# A Minibinder for 4-Carboxymuconolactone Decarboxylase, Side Chain by Side Chain

We start with a helical minibinder of 76 residues, resting mainly by its second and fourth helices against the target, 4-carboxymuconolactone decarboxylase.

Here is the target: MADHIDKNERFEQGMKTRRSVLGDAHVDRAQTMTSGFDQPFQQLITEAAWGTVWSGNHWTKRERSMVTIALLAALGQDEELAMHVRATANTGATEADIREALLHVAIYAGVPAANHAFKIAKLALASMKADSSPDNSGTNNSGDGEESWLGKSEQRG

And here is the starting design: GRERLREILEREEDPHRTGLRLALAAEEIAEEADELADDPDFRAFRALANEYYRRIDTLSPAEAEDYRRRLRAFFQ

Structure prediction before any mutation:
């Protein structure tokens, strides 16, 4: 009974912190994907990861972002790494912060893991920028009806 | 290369994972094959995949399916 009261407060704080880091759209989508099977797990991570670890006041969200990115990169957690790189728009970690975290990964977890993580981080960072729409010349090319790499069976040379 | 991209589109059901995996795979292909990186059809596919991933947090299910249909068309 007492644990439920503490968990409710921790859960509410955890949800607030999670939204501030990952964004409302992400959290709303994740909630629609939760089922009875994984609801207890989702409650646990909301209370512990977000309500306790991320809600502490010793480190800023920026500092927590850098540590989280380094760990996910070292563990090869591609989707979570990309998500947390995008989350730096909310946490305040800069591209330079991300680079330094991944350089640390190269030294202490290995160059192959870091090389892979840099590829993911570059994609995530590019996706965050207010780029103009990709040039619609691709549509023009498709409209030409020419066969290119789509008509070839070749592997990359 | 091309087979890998088609497999991701056919097998991956989660839109968010699809967007990331397509963007990552296309980037790796472009790094490994300069001639393909400059190919207009591949550039168009890559641009569309990157747009899909950029918008993935805000797309409705219908919009996400439209992107997937357009991406699949590159393999028909």
């Amino acid at each position: 009974m007492a644990d439920h009261i503490d968990k409710n407060e921790r859960f509410e704080q955890g949800m607030k912190t999670r939204r501030s880091v990952l964004g409302d759209a992400h959290v709303d989508r994740a909630q629609t994907m939760t089922s009875g099977f994984d609801q207890p797990f989702q409650q646990l991570i909301t209370e512990a990861a977000w309500g306790t670890v991320w809600s502490g006041n010793h480190w800023t969200k920026r500092e927590r972002s850098m540590v989280t990115i380094a760990l996910l990169a070292a563990l090869g957690q591609d989707e979570e790494l990309a998500m947390h790189v995008r989350a730096t728009a909310n946490t305040g970690a800069t591209e330079a912060d991300i680079r330094e975290a991944l350089l640390h990964v190269a030294i202490y977890a290995g160059v192959p893991a870091a090389n892979h993580a840099f590829k993911i981080a570059k994609l995530a960072l590019a996706s965050m920028k207010a780029d103009s729409s990709p040039d619609n010349s691709g549509t023009n090319n498709s409209g030409d009806g020419e066969e290119s790499w789509l008509g070839k069976s070749e592997q990359r040379g | 290369g091309r087979e890998r991209l088609r497999e991701i589109l056919e097998r991956e059901e989660d839109p968010h994972r699809t967007g990331l995996r397509l963007a990552l795979a296309a980037e790796e292909i472009a790094e490994e094959a300069d001639e393909l990186a400059d190919d207009p059809d591949f550039r168009a596919f890559r641009a569309l995949a990157n747009e899909y991933y950029r918008r993935i947090d805000t797309l409705s299910p219908a919009e996400a399916e439209d992107y997937r249909r357009r991406l699949r068309a590159f393999f028909q």

Every structure and binding effect I describe is computed, not measured.

Binder helix 2 lies across target Glu79, Ala82, Lys119, Ile120 and Leu123, while helix 4 meets target Arg86 and Ser127. Several other binder residues touch Trp149 and Leu150 in the target's tail. Each trial makes replacements in the current lead, meaning the best binder so far.

## 1. p.Ala23Phe + p.Ala44Leu

Binder Ala23, in helix 2, touches target Leu123; binder Ala44, in helix 4, has no regular partner. The way I see it, this pair is a predicted loss for binding. No reliable pose emerges. Phenylalanine may crowd the interface, but either replacement could be responsible.

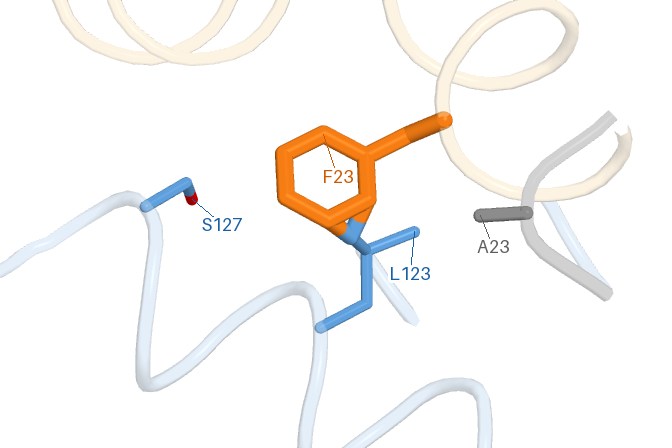
Here is p.Ala23Phe near target Leu123 and Ser127, with the old side chain gray, the new orange and target residues blue. Each close-up shows one of several predicted models, with close polar atoms joined by dashes; the description keeps to bonds found in a majority of the models.

## 2. p.Leu20Phe

Binder Leu20, in helix 2, rests against target Glu79 and Ala82. My guess from the prediction is that this replacement strengthens binding. The ring keeps both partners and adds target Asp78, Ile120 and Leu123, probably filling the space between two helices better. The pose shifts, and binder Glu28 gains a salt bridge to target Lys119. We carry Phe20 forward.

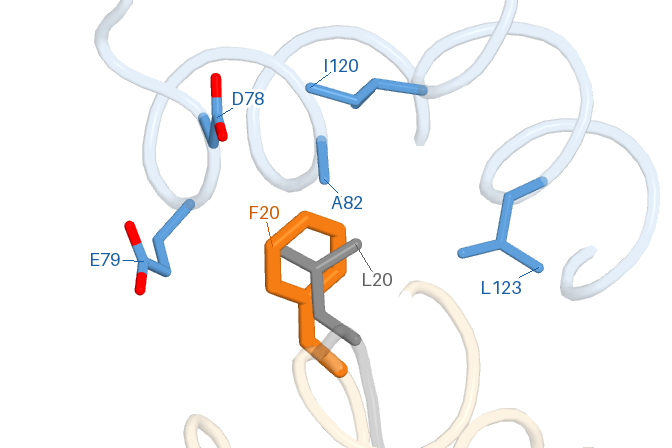
We see p.Leu20Phe among target Asp78, Glu79, Ala82, Ile120 and Leu123.

## 3. p.His16Tyr + p.Phe74Tyr

Binder His16, in helix 2, touches target Arg29; binder Phe74, in helix 5, touches target Leu150. The model reports essentially unaltered binding. Binder Tyr16 hydrogen-bonds to the backbone of target Glu79 and Met83, and binder Tyr74 keeps its partner. Other tail contacts disappear, perhaps offsetting the new bonds.

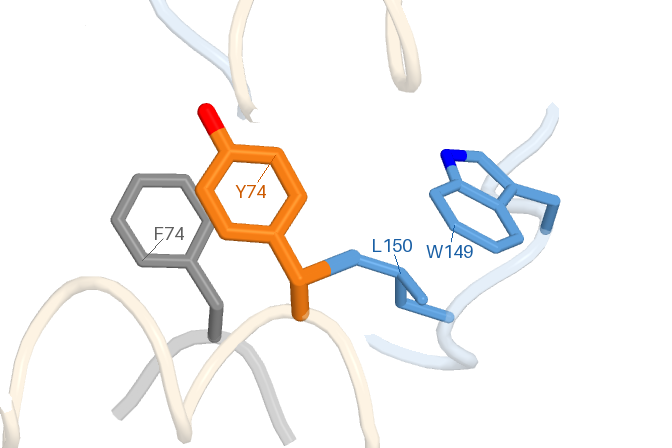
This is p.Phe74Tyr beside target Trp149 and Leu150.

## 4. p.Arg2Met + p.Phe74Leu

Binder Arg2, in helix 1, leans on target Trp149 and Leu150, the latter shared with binder Phe74. In summary, a predicted neutral change. Both positions let go of the tail while contacts form elsewhere, suggesting that their grip is dispensable.

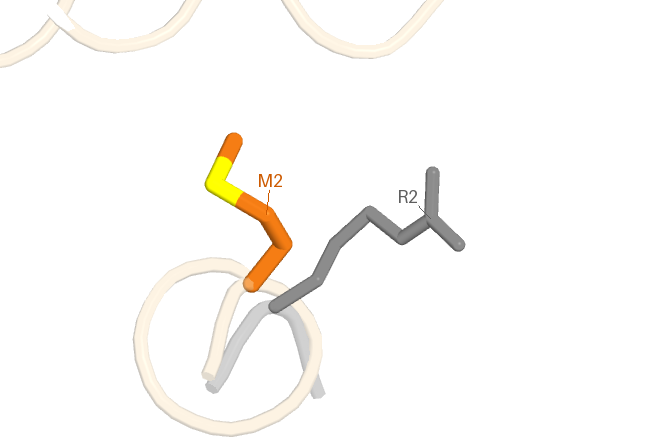
Here is p.Arg2Met, the old binder overlaid on the new pose, with no target residue near enough to draw.

## 5. p.Asp38Ala

Binder Asp38, in helix 3, makes no lasting target contact. As I read the prediction, this is a non-event for binding. Alanine makes none either, which probably explains the indifference.

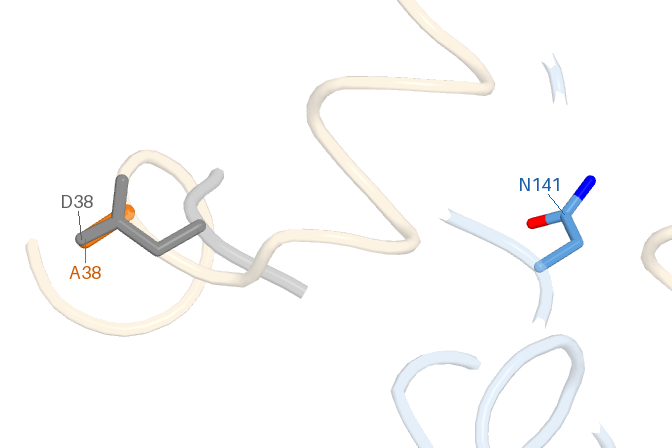
We see p.Asp38Ala with target Asn141.

## 6. p.Arg21Asp + p.Glu28Asp

In helix 2, binder Arg21 and Glu28 form salt bridges with target Glu79 and Lys119, respectively. I expect that this pair weakens binding. The shorter Asp28 keeps its bridge but loses its packing, and Asp21 loses its partner. Binder Asp14 also ends up near target Glu79, so charge repulsion may contribute.

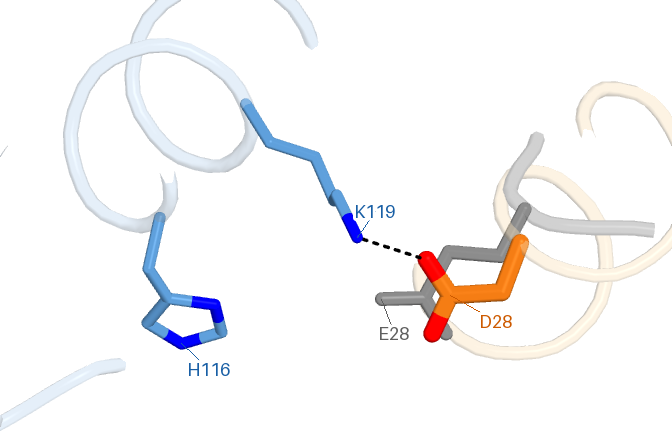
This is p.Glu28Asp near target His116 and Lys119.

## 7. p.Asp14Glu + p.His16Tyr

Binder Asp14, in a loop, grazes target Met33, and binder His16 touches target Arg29. The model's answer is roughly unaltered binding. The longer glutamate settles against Met33, while tyrosine meets target Met83 and hydrogen-bonds to its backbone. These contacts don't explain why nothing improves.

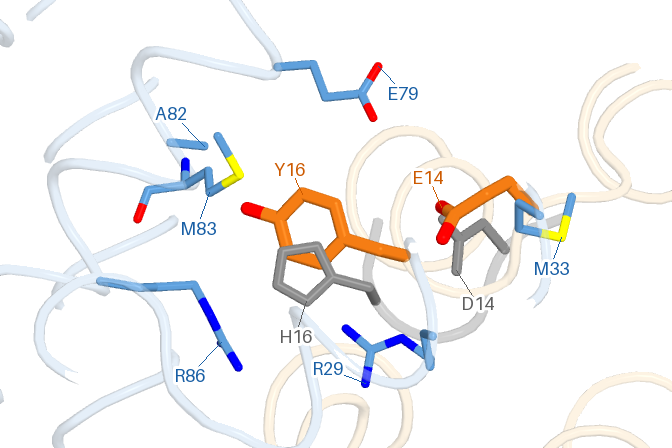
Here are p.Asp14Glu + p.His16Tyr with target Arg29, Met33, Met83 and Arg86.

## 8. p.Asp39Phe + p.Phe45Glu

Binder Asp39, in a loop, touches and hydrogen-bonds to target Trp149; binder Phe45, in helix 4, has no consistent target partner. In short, a predicted setback. Neither newcomer engages the target, and further tail contacts vanish. Since trial 4 tolerates losing tail contacts, I suspect the glutamate disturbs the binder's own packing.

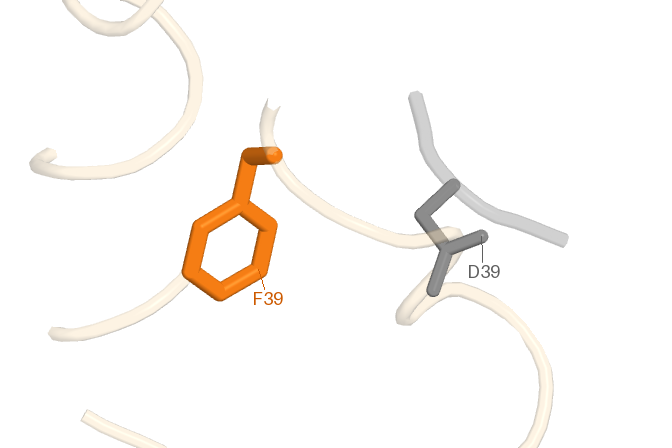
We see p.Asp39Phe, the old binder overlaid on the new pose, with no target residue in range.

## 9. p.Tyr53Val

Binder Tyr53, in helix 4, lies against target Arg86 and Ser127. The way I see it, this is a large predicted loss. The binder can no longer be placed with confidence. Valine probably cannot span the space the ring fills, and its branched shape suits helices poorly.

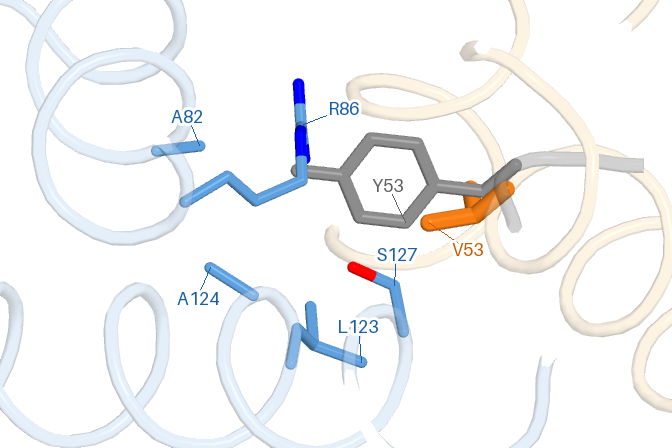
This is p.Tyr53Val among target Ala82, Arg86, Leu123, Ala124 and Ser127.

## 10. p.His16Tyr + p.Ala33Asp

Binder His16 touches target Arg29, while binder Ala33, in a loop, has no regular partner. My guess, going by the model, is that this pair strengthens binding. Tyrosine now rests on target Arg86, and the aspartate stays unengaged. Binder Tyr53 and Ile56 gain backbone hydrogen bonds to target Arg86 and Arg29, respectively. Those also appear in trial 7, so the cause remains unclear. We keep both replacements.

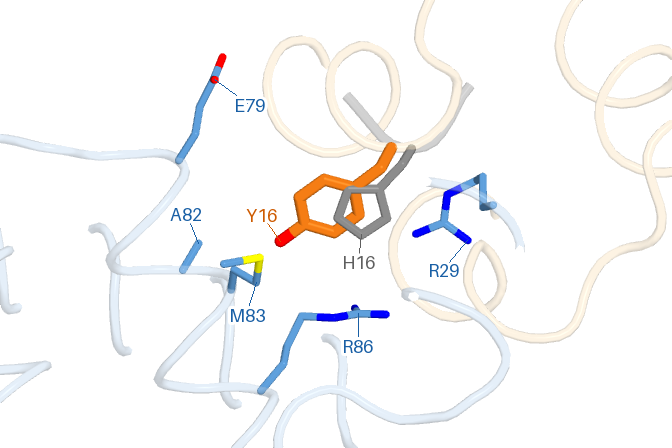
Here is p.His16Tyr near target Arg29, Glu79, Met83 and Arg86.

## 11. p.Asn50Phe + p.Ala64Ile

Binder Asn50, in helix 4, just brushes target Leu123; binder Ala64, in helix 5, has no lasting contact. The model reports improved binding. Phenylalanine spreads over target Leu123, Ala126, Ser127 and Pro134, while isoleucine finds no partner. Covering that largely nonpolar patch is the likely benefit, though neither replacement is tested alone. Both join the current lead.

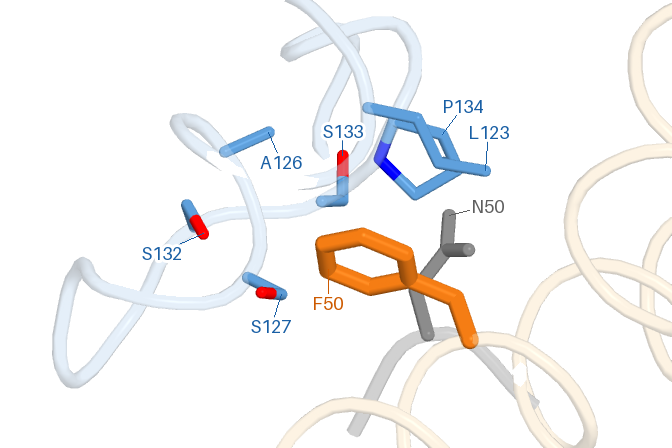
We see p.Asn50Phe against target Leu123, Ala126, Ser127 and Pro134.

## 12. p.Asp14Tyr

In the current lead, binder Asp14 sits against target Met33. To sum up, a predicted neutral change. Tyrosine loses that contact, but binder Tyr16 picks it up, perhaps compensating.

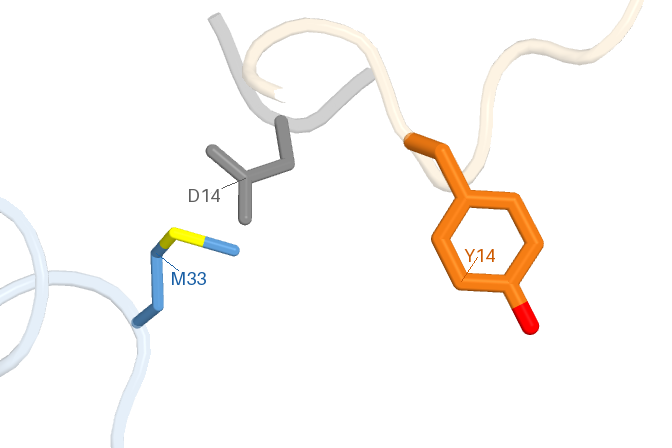
This is p.Asp14Tyr with target Met33.

## 13. p.Tyr16Leu + p.Phe50Arg

Binder Tyr16 now touches target Met83 and hydrogen-bonds to its backbone; binder Phe50 covers the patch around target Leu123. I see a large predicted loss for binding. Leucine only skims target His26, Arg29 and Arg86, and the new arginine holds nothing steadily. A charged side chain probably suits that nonpolar patch badly.

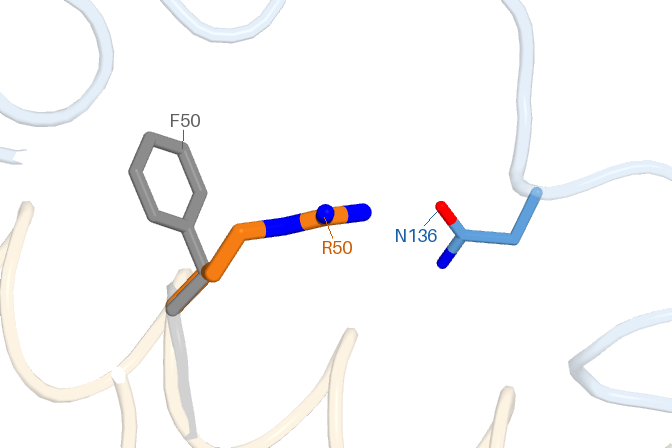
Here is p.Phe50Arg near target Asn136, the old binder overlaid on the new pose.

## 14. p.Arg43Gln + p.Glu51Asp

In helix 4, binder Arg43 grazes target Thr139, and binder Glu51 lacks a regular partner. I expect that this pair leaves binding about unchanged. Neither new residue engages the target, so both positions look peripheral.

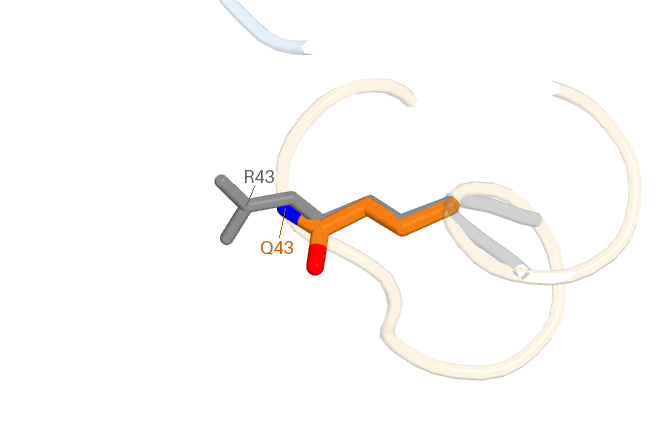
We see p.Arg43Gln, the old binder overlaid on the new pose, with no target residue nearby.

## 15. p.Glu51Asp + p.Asp57Tyr

Binder Glu51 is unengaged, while binder Asp57, also in helix 4, forms salt bridges with target Arg29 and Arg86. The model's answer is impaired binding. Position 51 stays free, and tyrosine leans on target Ala25 and His26. Since trial 14 tolerates p.Glu51Asp, the missing bridges are the likelier cause.

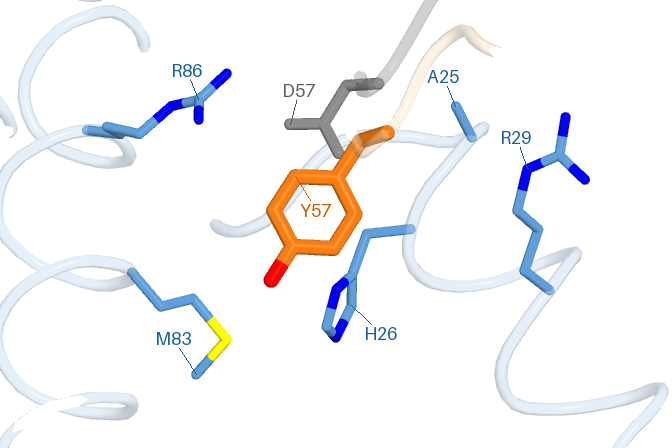
This is p.Asp57Tyr among target Ala25, His26, Arg29 and Arg86.

## 16. p.Tyr16Asp

We return to binder Tyr16 and its hold on target Met83. In summary, a neutral change by computation. Aspartate forms a salt bridge with target Arg29 instead, apparently an even trade. The current lead keeps its tyrosine.

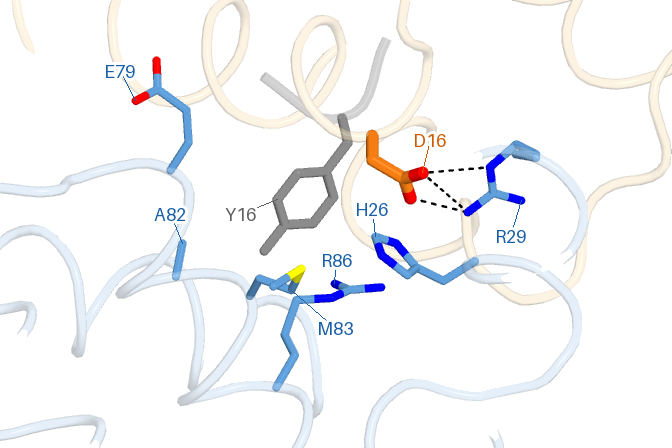
Here is p.Tyr16Asp near target His26, Arg29, Met83 and Arg86.

## 17. p.Arg55Tyr + p.Asp57Trp

In helix 4, binder Arg55 has no lasting contact, while binder Asp57 bridges target Arg29 and Arg86. As I read the prediction, this is a loss for binding. Tyrosine stays unengaged, and tryptophan touches target His26, Met83 and Arg86. Again, aromatic packing seems a poor substitute for charge pairing.

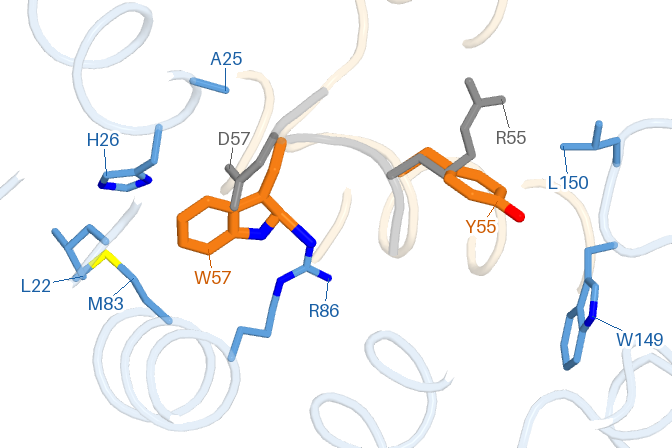
We see p.Arg55Tyr + p.Asp57Trp with target residues including His26, Met83 and Arg86.

## 18. p.Glu31Trp + p.Phe50Trp

Binder Glu31, in helix 2, brushes target Lys119, and binder Phe50 covers the patch around target Leu123. My guess from the model is that this pair greatly weakens binding. Yet binder Trp50 keeps the patch and adds hydrogen bonds to target Ser132, while binder Trp31 reaches the tail. Meanwhile, binder Ala23, Leu24 and Tyr53 lose packing against the target, so the bulky rings may pry the central interface apart.

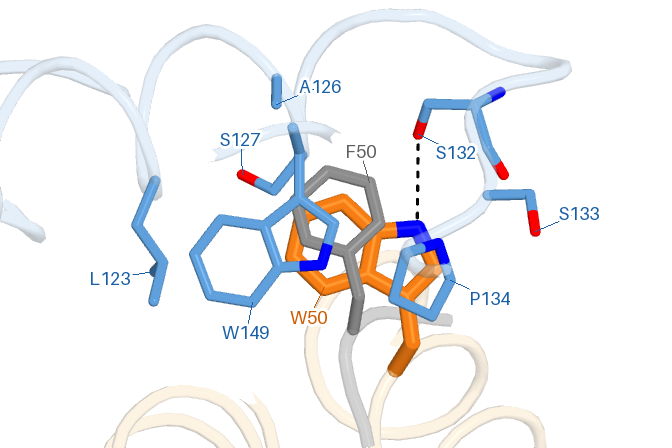
This is p.Phe50Trp among target Leu123, Ser127, Ser132, Pro134 and Trp149.

## 19. p.Gly19Ala + p.Phe50Thr

Binder Gly19, in helix 2, has no regular partner; binder Phe50 rests on the same target patch. The model reports impaired binding. Neither new residue holds the target. Threonine is probably too short to reach, though the alanine may contribute.

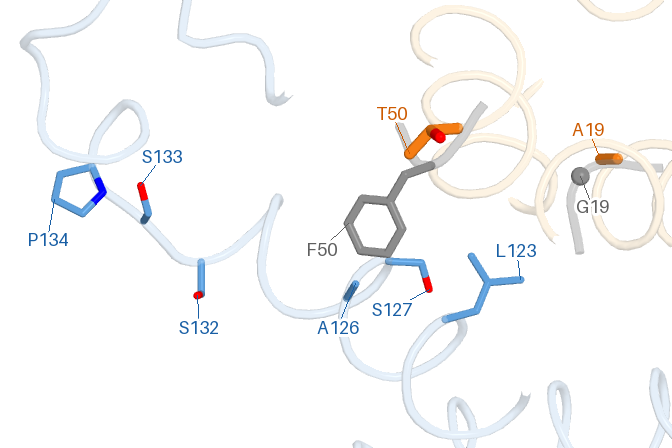
Here are p.Gly19Ala + p.Phe50Thr with target Leu123, Ala126, Ser127 and Pro134.

## The final design and what this target wants

The best design comes from trial 11 and carries p.His16Tyr + p.Leu20Phe + p.Ala33Asp + p.Asn50Phe + p.Ala64Ile. Its predicted binding is far better than the starting design's, with moderate confidence in the modelled interface.

Here is its sequence: GRERLREILEREEDPYRTGFRLALAAEEIAEEDDELADDPDFRAFRALAFEYYRRIDTLSPAEIEDYRRRLRAFFQ

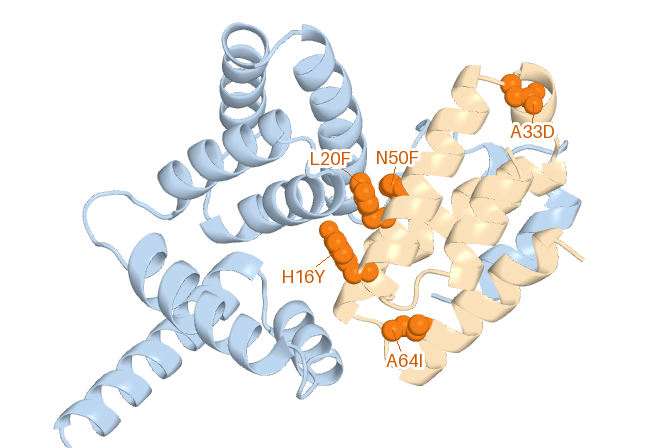
The whole complex shows the target pale blue, the binder pale orange, and side chains that differ from the start as orange spheres.

So what do the predictions favor? At the center, they favor aromatic rings around target Leu123: binder Phe20, Tyr53 and Phe50. Single replacements support the first two, while the evidence for Phe50 comes only from pairs. Beside them, binder Ala23 and Leu24 supply smaller nonpolar contacts.

Around that center, they favor complementary charges: binder Asp57 for target Arg29 and Arg86, binder Arg21 for target Glu79, and binder Glu28 for target Lys119. Binder position 16 accepts either tyrosine or aspartate.

The predictions argue against valine at binder position 53 and, less cleanly, against arginine, threonine or tryptophan at 50, a ring at 23 or 57, and an acid at 21 or 45. Extra contacts with the target's tail seem not to repay any loss of central packing.